How a 90-residue minibinder fits a bacterial GAF sensor protein, swap by swap

The target is a GAF sensor protein from bacteria, and the binder covers a patch near the start of its chain. That patch combines an acidic, flexible stretch at the very beginning, one face of a helix a little further along, and the loop just after that helix. GAF domains are a widespread family of sensory domains, many of which bind small molecules. Every structure and every outcome below was computed, none was measured: these binders were never made or tested, so all effects on binding are predictions.

Target sequence: MAEDLYIDNGSKEEKYRALLPQIKSLVSGEDDLIANLANVSAALKETFRFFWVGFYLAKGDELVLGPFQGPIACTRIRKGRGVCGTAWERKETLVVPDVDAFPGHIACSSLSRSEIVVPLKREDTVWGVLDIDSERTDSFDETDARFLEEIGFLL

Starting binder sequence: NKNRPRKLLTDAELRRKVLAIVRAIRAKQYELAAALAQDFVDNVEKTPATGGHHVAFRRVVQLYDRRQAGTISPEKHERLVNRGADVALQ

Predicted complex (target, then binder):
Amino acid sequence: MAEDLYIDNGSKEEKYRALLPQIKSLVSGEDDLIANLANVSAALKETFRFFWVGFYLAKGDELVLGPFQGPIACTRIRKGRGVCGTAWERKETLVVPDVDAFPGHIACSSLSRSEIVVPLKREDTVWGVLDIDSERTDSFDETDARFLEEIGFLL
Amino acid sequence: NKNRPRKLLTDAELRRKVLAIVRAIRAKQYELAAALAQDFVDNVEKTPATGGHHVAFRRVVQLYDRRQAGTISPEKHERLVNRGADVALQ
């Protein structure tokens, strides 16, 4: 599927701006949630080459692993635990420059050094999270947060 | 044929092609829409301005193929292809 996606070679912002219309088109043409989460994970992975990018889905008091790209991962994360569980509980995007400094971090991979987690909302309810990890510290900023929140809104 | 030269469109040419495909969809001329969409995907260069159109119009072709194969209901085909047309006009 690499030939189907246009990847801008410019700045982080230029990459997101080129990607967003393509994600809009991908999700508008497909009703199945799992299919859309899989394609969005693949599109983000292809565009930015993130170490890990994927989704966790809220089921009861746990986040359960959904579609992703990258190494194998934790399958269940409790509400309030780790970066993902905290983003779910707080209903807010968390940008974590150094996971080793985050209280209660759950190390699903020893290679992860920074992380961004975006809660996926429908009205006041978080139904899942978009989780992205990097092997480098300080890889994510407010540009990532802004665009990833917009992508989450499409789901 | 993936080796055909692709064309860099002016804004006016892009608008004309997008409108032709969308008009065909809204007129329920789905075979025509799929043919025009396939021509776009085969012949138009990918740029920041056309990337979203490429994805949308590939879906137009795919949805039409599924409709012809009986693997999507007429109602779902119509809903999804029109939703894609709305996004393509943005």
């Amino acid at each position: 599927m690499a030939e189907d996606l246009y990847i801008d070679n410019g700045s982080k912002e230029e990459k997101y701006r080129a990607l967003l219309p393509q994600i809009k088109s991908l999700v508008s043409g497909e009703d199945d949630l799992i299919a859309n989460l899989a394609n969005v994970s693949a599109a983000l992975k292809e565009t930015f080459r993130f170490f890990w990018v994927g989704f966790y889905l809220a089921k009861g008091d746990e986040l359960v692993l959904g579609p992703f790209q990258g190494p194998i991962a934790c399958t269940r994360i409790r509400k309030g635990r780790g970066v993902c569980g905290t983003a779910w509980e707080r209903k807010e995007t968390l940008v974590v420059p150094d996971v080793d400094a985050f209280p209660g971090h759950i190390a699903c991979s020893s290679l992860s050094r920074s992380e961004i987690v975006v809660p996926l909302k429908r009205e006041d309810t978080v139904w899942g999270v978009l989780d992205i990890d990097s092997e480098r510290t300080d890889s994510f900023d407010e540009t990532d947060a802004r665009f990833l929140e917009e992508i989450g809104f499409l789901l | 044929n993936k080796n055909r030269p692709r064309k860099l469109l002016t804004d006016a040419e892009l608008r004309r092609k997008v409108l032709a495909i969308v008009r065909a969809i809204r007129a329920k001329q789905y075979e025509l829409a799929a043919a025009l969409a396939q021509d776009f995907v085969d012949n138009v260069e990918k740029t920041p301005a056309t990337g979203g159109h490429h994805v949308a119009f590939r879906r137009v072709v795919q949805l039409y193929d599924r409709r012809q194969a009986g693997t999507i209901s007429p109602e779902k085909h119509e809903r999804l292809v029109n939703r894609g047309a709305d996004v393509a006009l943005q």

On the target, the patch runs through E3, D4, L5, Y6 and D8, then the helical residues from A18 to G29, then E30 and D31. Three parts of the binder meet it. A loop places K46 and P48 against the target's Y6. The binder's third helix follows, with G52 using its backbone to hydrogen-bond S25, V55 resting on Q22, S25 and L26, and R59 hydrogen-bonding the backbone of L26. The fourth helix brings L80 against G29, K76, R79 and R83 to the acidic D31, and V87 to K24. Each trial below changed the best design so far, which I'll call the reference.

Trial 1 was G51T. G51 sits at the start of the binder's third helix, and in the reference it came only lightly near the target's Y6 and Q22. The swap was predicted to be harmful, so the reference stayed as it was. T51 did make fuller contact with Y6 and Q22, and its side chain hydrogen-bonded the backbone of A18. The likely reason is that even a modest side chain takes up room this close contact doesn't have, and the added contacts didn't make up for it.

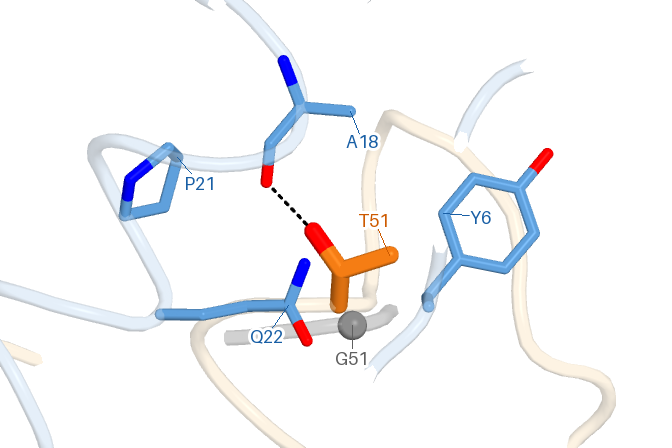
Close-up of G51T, with the old side chain gray, the new one orange, and the target's Y6, A18, P21 and Q22 blue. Throughout, dashed lines are the polar contacts of just the one model drawn; the description keeps to bonds found in a majority of the models.

Trial 2 was R83I, on the fourth helix. R83 did several jobs at once: its side chain hydrogen-bonded the backbone of the target's V27 and S28, lay against S28, and formed a salt bridge with D31. The swap was predicted to be very harmful and was dropped. The model gave no reliable placement for I83, so its contacts can't be read. Isoleucine has neither charge nor polar groups, so it probably couldn't replace what the arginine did.

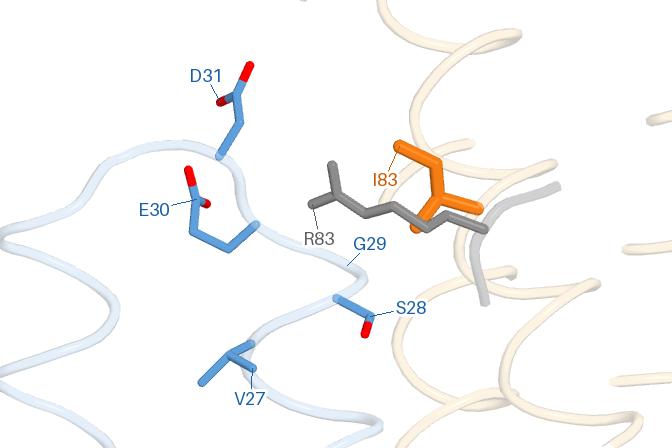
Close-up of R83I, with the target's V27, S28, G29, E30 and D31 drawn.

Trial 3 was L80H, one helical turn before R83. L80 is a greasy side chain that sat against the target's G29. This variant ranked far lower than the reference, which was kept. H80 had no dependable position in the model. A plausible reading is that a polar ring is a poor substitute for a compact hydrophobic side chain here.

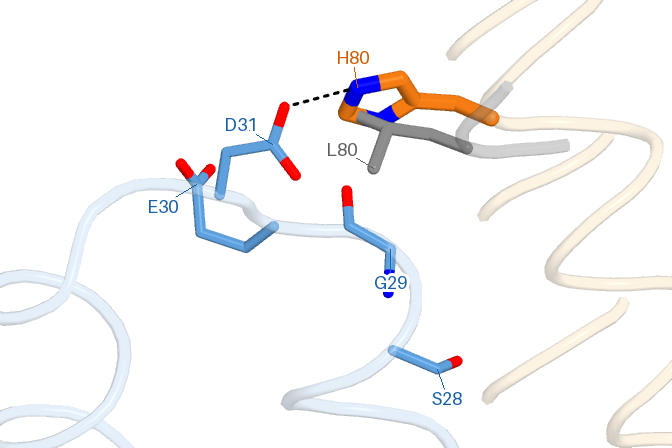
Close-up of L80H, with the target's S28, G29, E30 and D31 drawn.

Trial 4 went back to the glycine with G51W. As before, G51 only lightly approached the target's Y6 and Q22. Tryptophan, the largest side chain, was predicted to be very harmful, and the reference didn't change. W51 couldn't be placed with confidence. Its bulk is the likely problem, in line with the smaller threonine also having ranked lower.

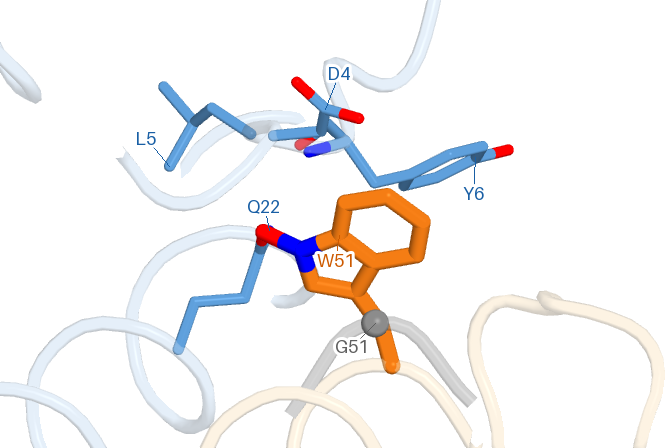
Close-up of G51W, with the target's D4, L5, Y6 and Q22 drawn.

Trial 5 was R83E, which put a negative charge where the arginine had been hydrogen-bonding the backbone of V27 and S28 and pairing with the target's D31. It ranked far below the reference and wasn't carried forward. E83 had no trustworthy pose. Glutamate would be expected to repel D31 rather than attract it, which probably explains at least part of the loss.

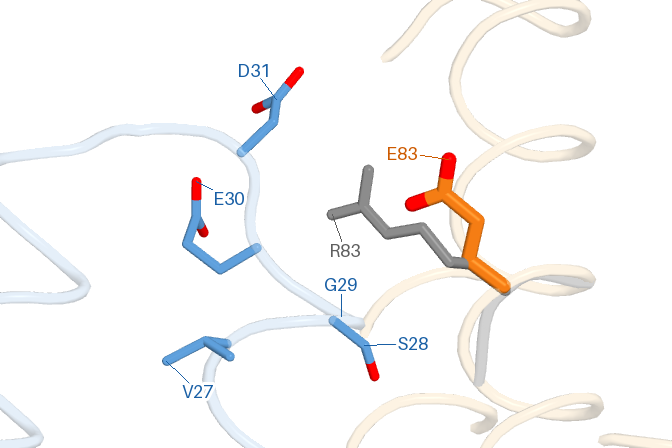
Close-up of R83E, with the target's V27, S28, G29, E30 and D31 drawn.

Trial 6 was G52K, next door to G51 on the third helix. G52 had no side chain to offer, but its backbone hydrogen-bonded the target's S25. The swap was predicted to be harmful, and the reference stood. That backbone hydrogen bond survived, and K52 also rested on P21, but the binder's K46 lost its contact with Y6. A long side chain probably disturbed the close fit nearby.

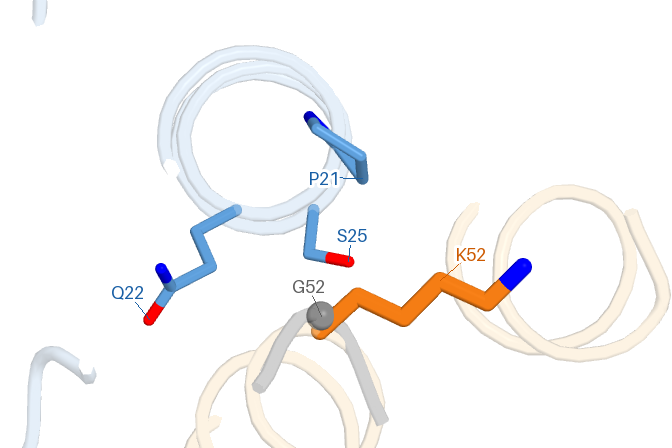
Close-up of G52K, with the target's P21, Q22 and S25 drawn.

Trial 7 was P48A, in the binder's loop, where P48 lay against the target's Y6. This one was predicted to be helpful, and A48 became part of the reference. The new alanine touched Y6, D8 and A18 only lightly, so the direct contacts don't explain the gain. One possibility is that a smaller residue let the loop settle more comfortably.

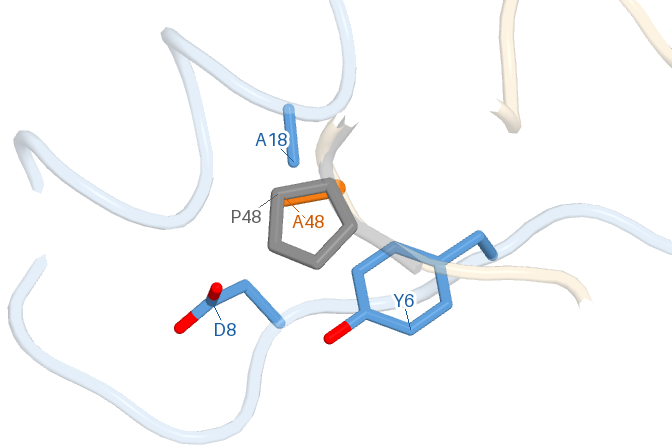
Close-up of P48A, with the target's Y6, D8 and A18 drawn.

Trial 8 was V55A, in the middle of the third helix. V55 filled a spot against the target's Q22, S25 and L26. Trimming it was predicted to be very harmful, so valine stayed. A55 still reached Q22 and L26 but no longer S25, and a new salt bridge between the binder's K76 and D31 didn't rescue the design. The missing hydrophobic bulk is the likely cause.

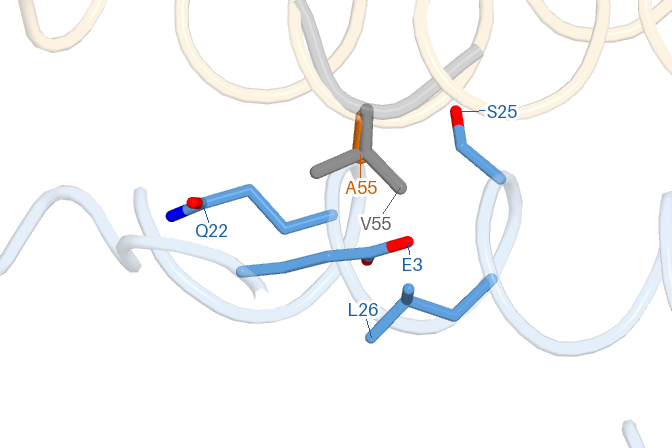
Close-up of V55A, with the target's E3, Q22, S25 and L26 drawn.

Trial 9 was L80M, a gentler change at the leucine that sat against the target's G29. It ranked lower than the reference and was set aside. On paper it looked good: M80 touched G29, E30 and D31, and the binder's R59 gained a hydrogen bond to the backbone of G29. The contacts don't explain the drop, which is a useful reminder that more contacts don't always mean a better predicted binder.

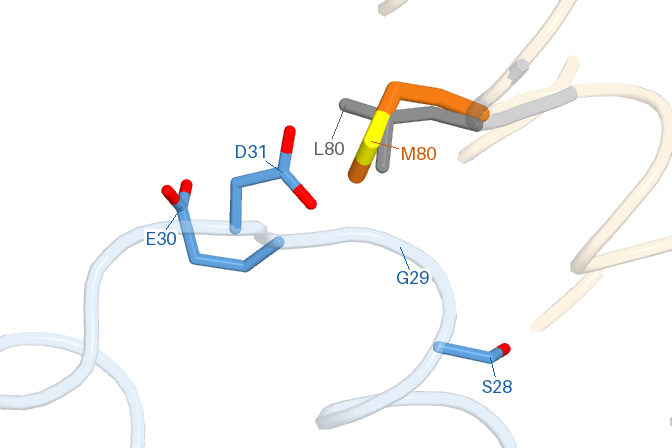
Close-up of L80M, with the target's S28, G29, E30 and D31 drawn.

Trial 10 joined two swaps, G52E + R83F. In the reference, G52 gave its backbone hydrogen bond to the target's S25, while R83 held the backbone of V27 and S28 and paired with D31. Together they were predicted to be very harmful, and neither was kept. Neither new side chain had a reliable pose. Phenylalanine can't supply the charge lost at position 83, but the pair was tried together, so the damage can't be divided between them.

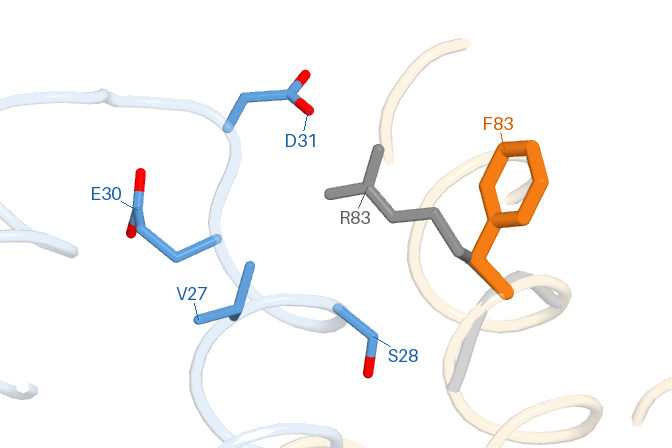
Close-up of R83F laid onto the earlier design's pose, with the target's V27, S28, E30 and D31 drawn.

Trial 11 was K46M, in the binder's loop. By now K46 hydrogen-bonded the backbone of the target's D4 and lay against Y6. The swap was predicted to be helpful, and M46 joined A48 in the reference. M46 rested on D4, L5 and Y6, and the binder's R58 gained a salt bridge with E3, although L80 lost its contact with G29. A flexible hydrophobic side chain probably suits the greasy L5 and aromatic Y6 better than a charged one.

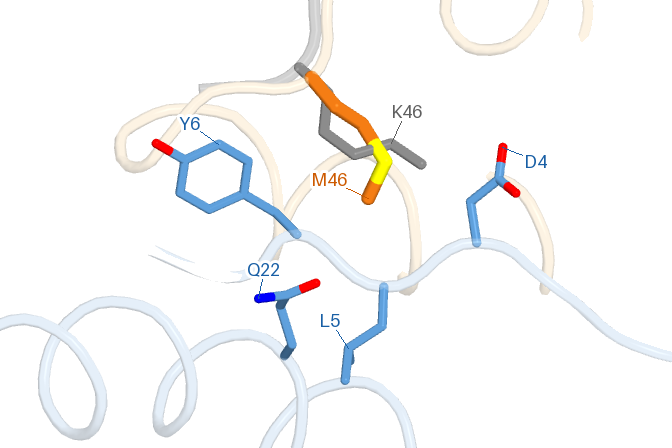
Close-up of K46M, with the target's D4, L5, Y6 and Q22 drawn.

Trial 12 was R58Y + R83S. R58, on the third helix, lay against the target's E3, formed a salt bridge with it, and hydrogen-bonded the backbone of D4; R83 had its usual role at V27, S28 and D31. The double variant ranked far lower, and both arginines stayed. Y58 touched A2 and E3, and S83 kept only its contacts with S28. Two positive charges facing an acidic surface were gone, which likely hurt, though the trial can't say which loss mattered more.

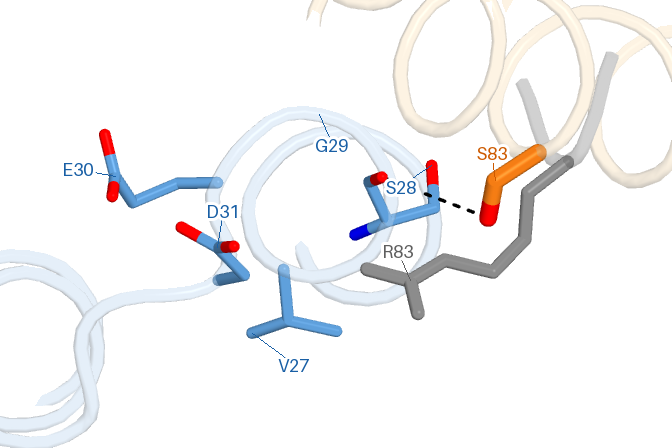
Close-up of R83S, with the target's V27, S28, G29, E30 and D31 drawn.

Trial 13 was R58K, which kept the positive charge at the position that had been bridging the target's E3 and hydrogen-bonding the backbone of D4. It was predicted to be harmful, and R58 remained. K58 formed a salt bridge with D4 instead, its links to E3 were gone, and the binder's R59 lost its contact with G29. Lysine has fewer hydrogen-bonding groups than arginine, so it probably couldn't serve both neighbors at once.

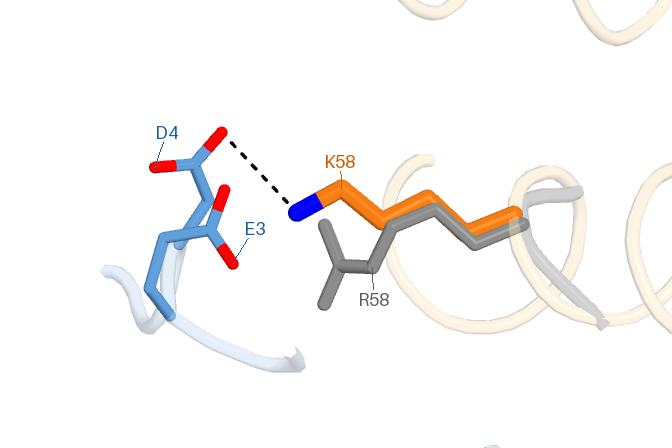
Close-up of R58K, with the target's E3 and D4 drawn.

Trial 14 was R59N + R79Q. R59 now formed a salt bridge with the target's E3 and touched G29, while R79 formed one with D31. The pair was predicted to be harmless, ranking about level with the reference, and it wasn't adopted. N59 hydrogen-bonded the backbone of S25, Q79 only came near D31, and the binder's L80 and V87 picked up contacts with G29 and S28. Those gains may have offset the lost charge pairs.

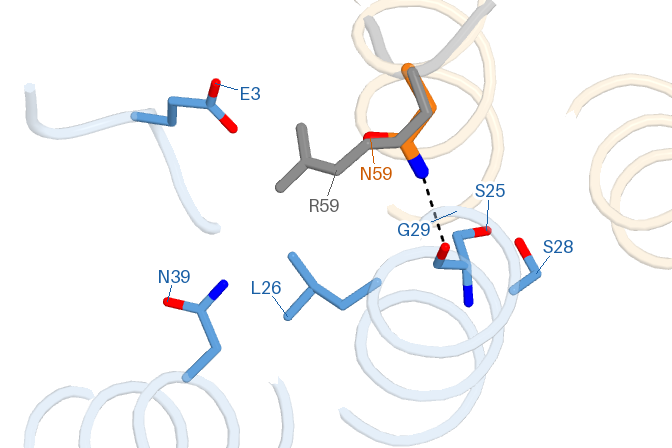
Close-up of R59N, with the target's E3, S25, L26, S28, G29 and N39 drawn.

Trial 15 was G51L, again at the glycine that lightly met the target's Y6 and Q22. It ranked far lower, and the glycine stayed. L51 had no dependable placement. Leucine is hydrophobic, yet that didn't help, so size again looks like the likeliest obstacle.

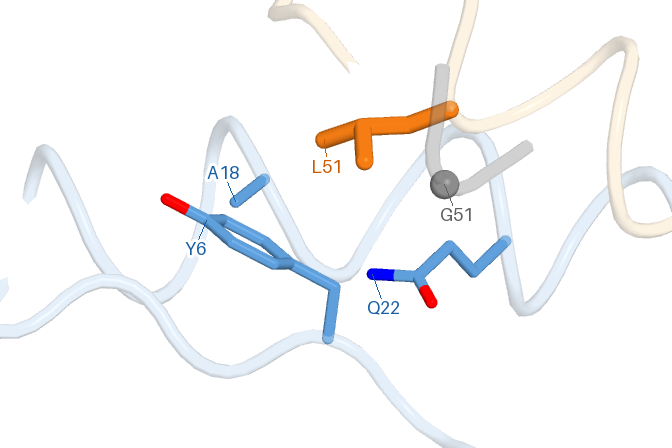
Close-up of G51L, with the target's Y6, A18 and Q22 drawn.

Trial 16 was H54V + G84L. H54, on the third helix, had no steady contact with the target, and G84, on the fourth, only grazed S28. The pair was predicted to be helpful, and both swaps entered the reference. V54 still made no steady contact, while L84 settled against S25, S28 and G29. That new hydrophobic contact is a reasonable explanation, but V54 may have contributed in ways the contacts don't show.

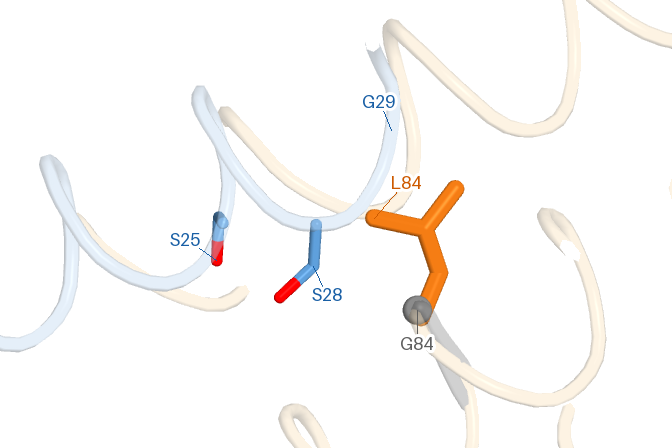
Close-up of G84L, with the target's S25, S28 and G29 drawn.

Trial 17 was G51A, the smallest possible addition at the glycine near the target's Y6 and Q22. It was predicted to be harmless, about equal to the reference, which was left unchanged. A51 made fuller contact with Y6 and Q22, but M46 lost L5 and R58 lost its hydrogen bond to the backbone of D4. A single methyl group is probably small enough to be tolerated, with gains and losses roughly cancelling.

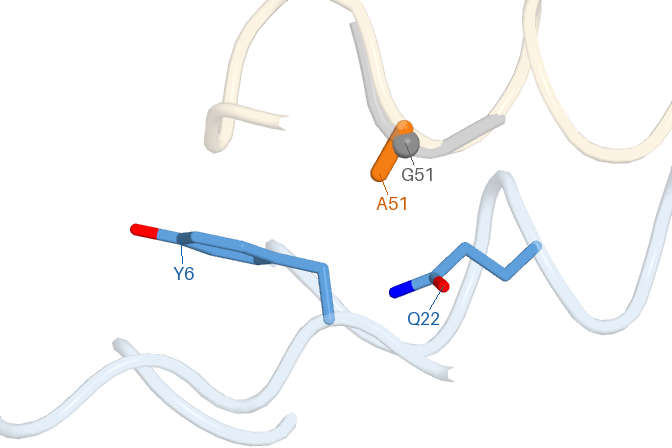
Close-up of G51A, with the target's Y6 and Q22 drawn.

The best design overall was therefore the reference set in trial 16, carrying P48A, K46M, H54V and G84L. It ranked far higher than the starting binder, and its interface was modelled with confidence.

Final binder sequence: NKNRPRKLLTDAELRRKVLAIVRAIRAKQYELAAALAQDFVDNVEMTAATGGHVVAFRRVVQLYDRRQAGTISPEKHERLVNRLADVALQ

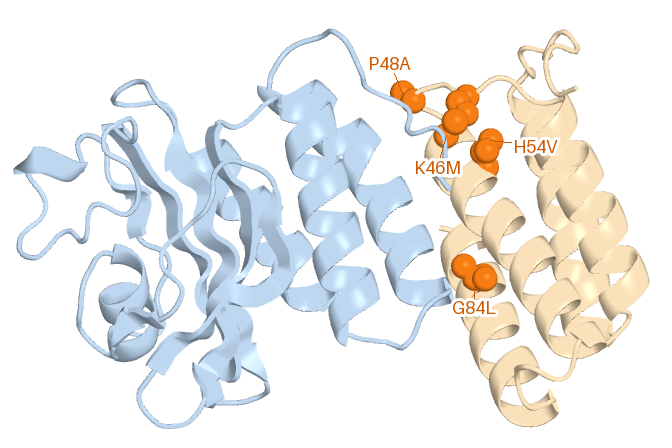
The whole final complex, with the target pale blue, the binder pale orange, and the side chains that differ from the start shown as orange spheres.

So what does this target seem to want? The predictions favor arginine at 83, where it reaches the backbone of V27 and S28; every replacement there ranked far lower, two of them alone and two alongside another swap. They also favor arginine at 58, facing E3 and D4, since even lysine ranked lower. The charges at 59 and 79 look more negotiable, but only as a pair, because they were never tested separately.

Between those polar anchors, the predictions favor snug hydrophobic side chains: valine at 55, leucine at 80, methionine at 46 against L5 and Y6, and probably leucine at 84, with the caveat that it arrived together with V54. Where the third helix begins, small is safer. Position 51 tolerated alanine but nothing larger, and at 52 lysine ranked lower, while glutamate was only seen in a failing pair. Alanine beat proline at 48. The things to avoid are bulk at 51, a long side chain at 52, a trimmed 55, and any loss of the arginine at 83.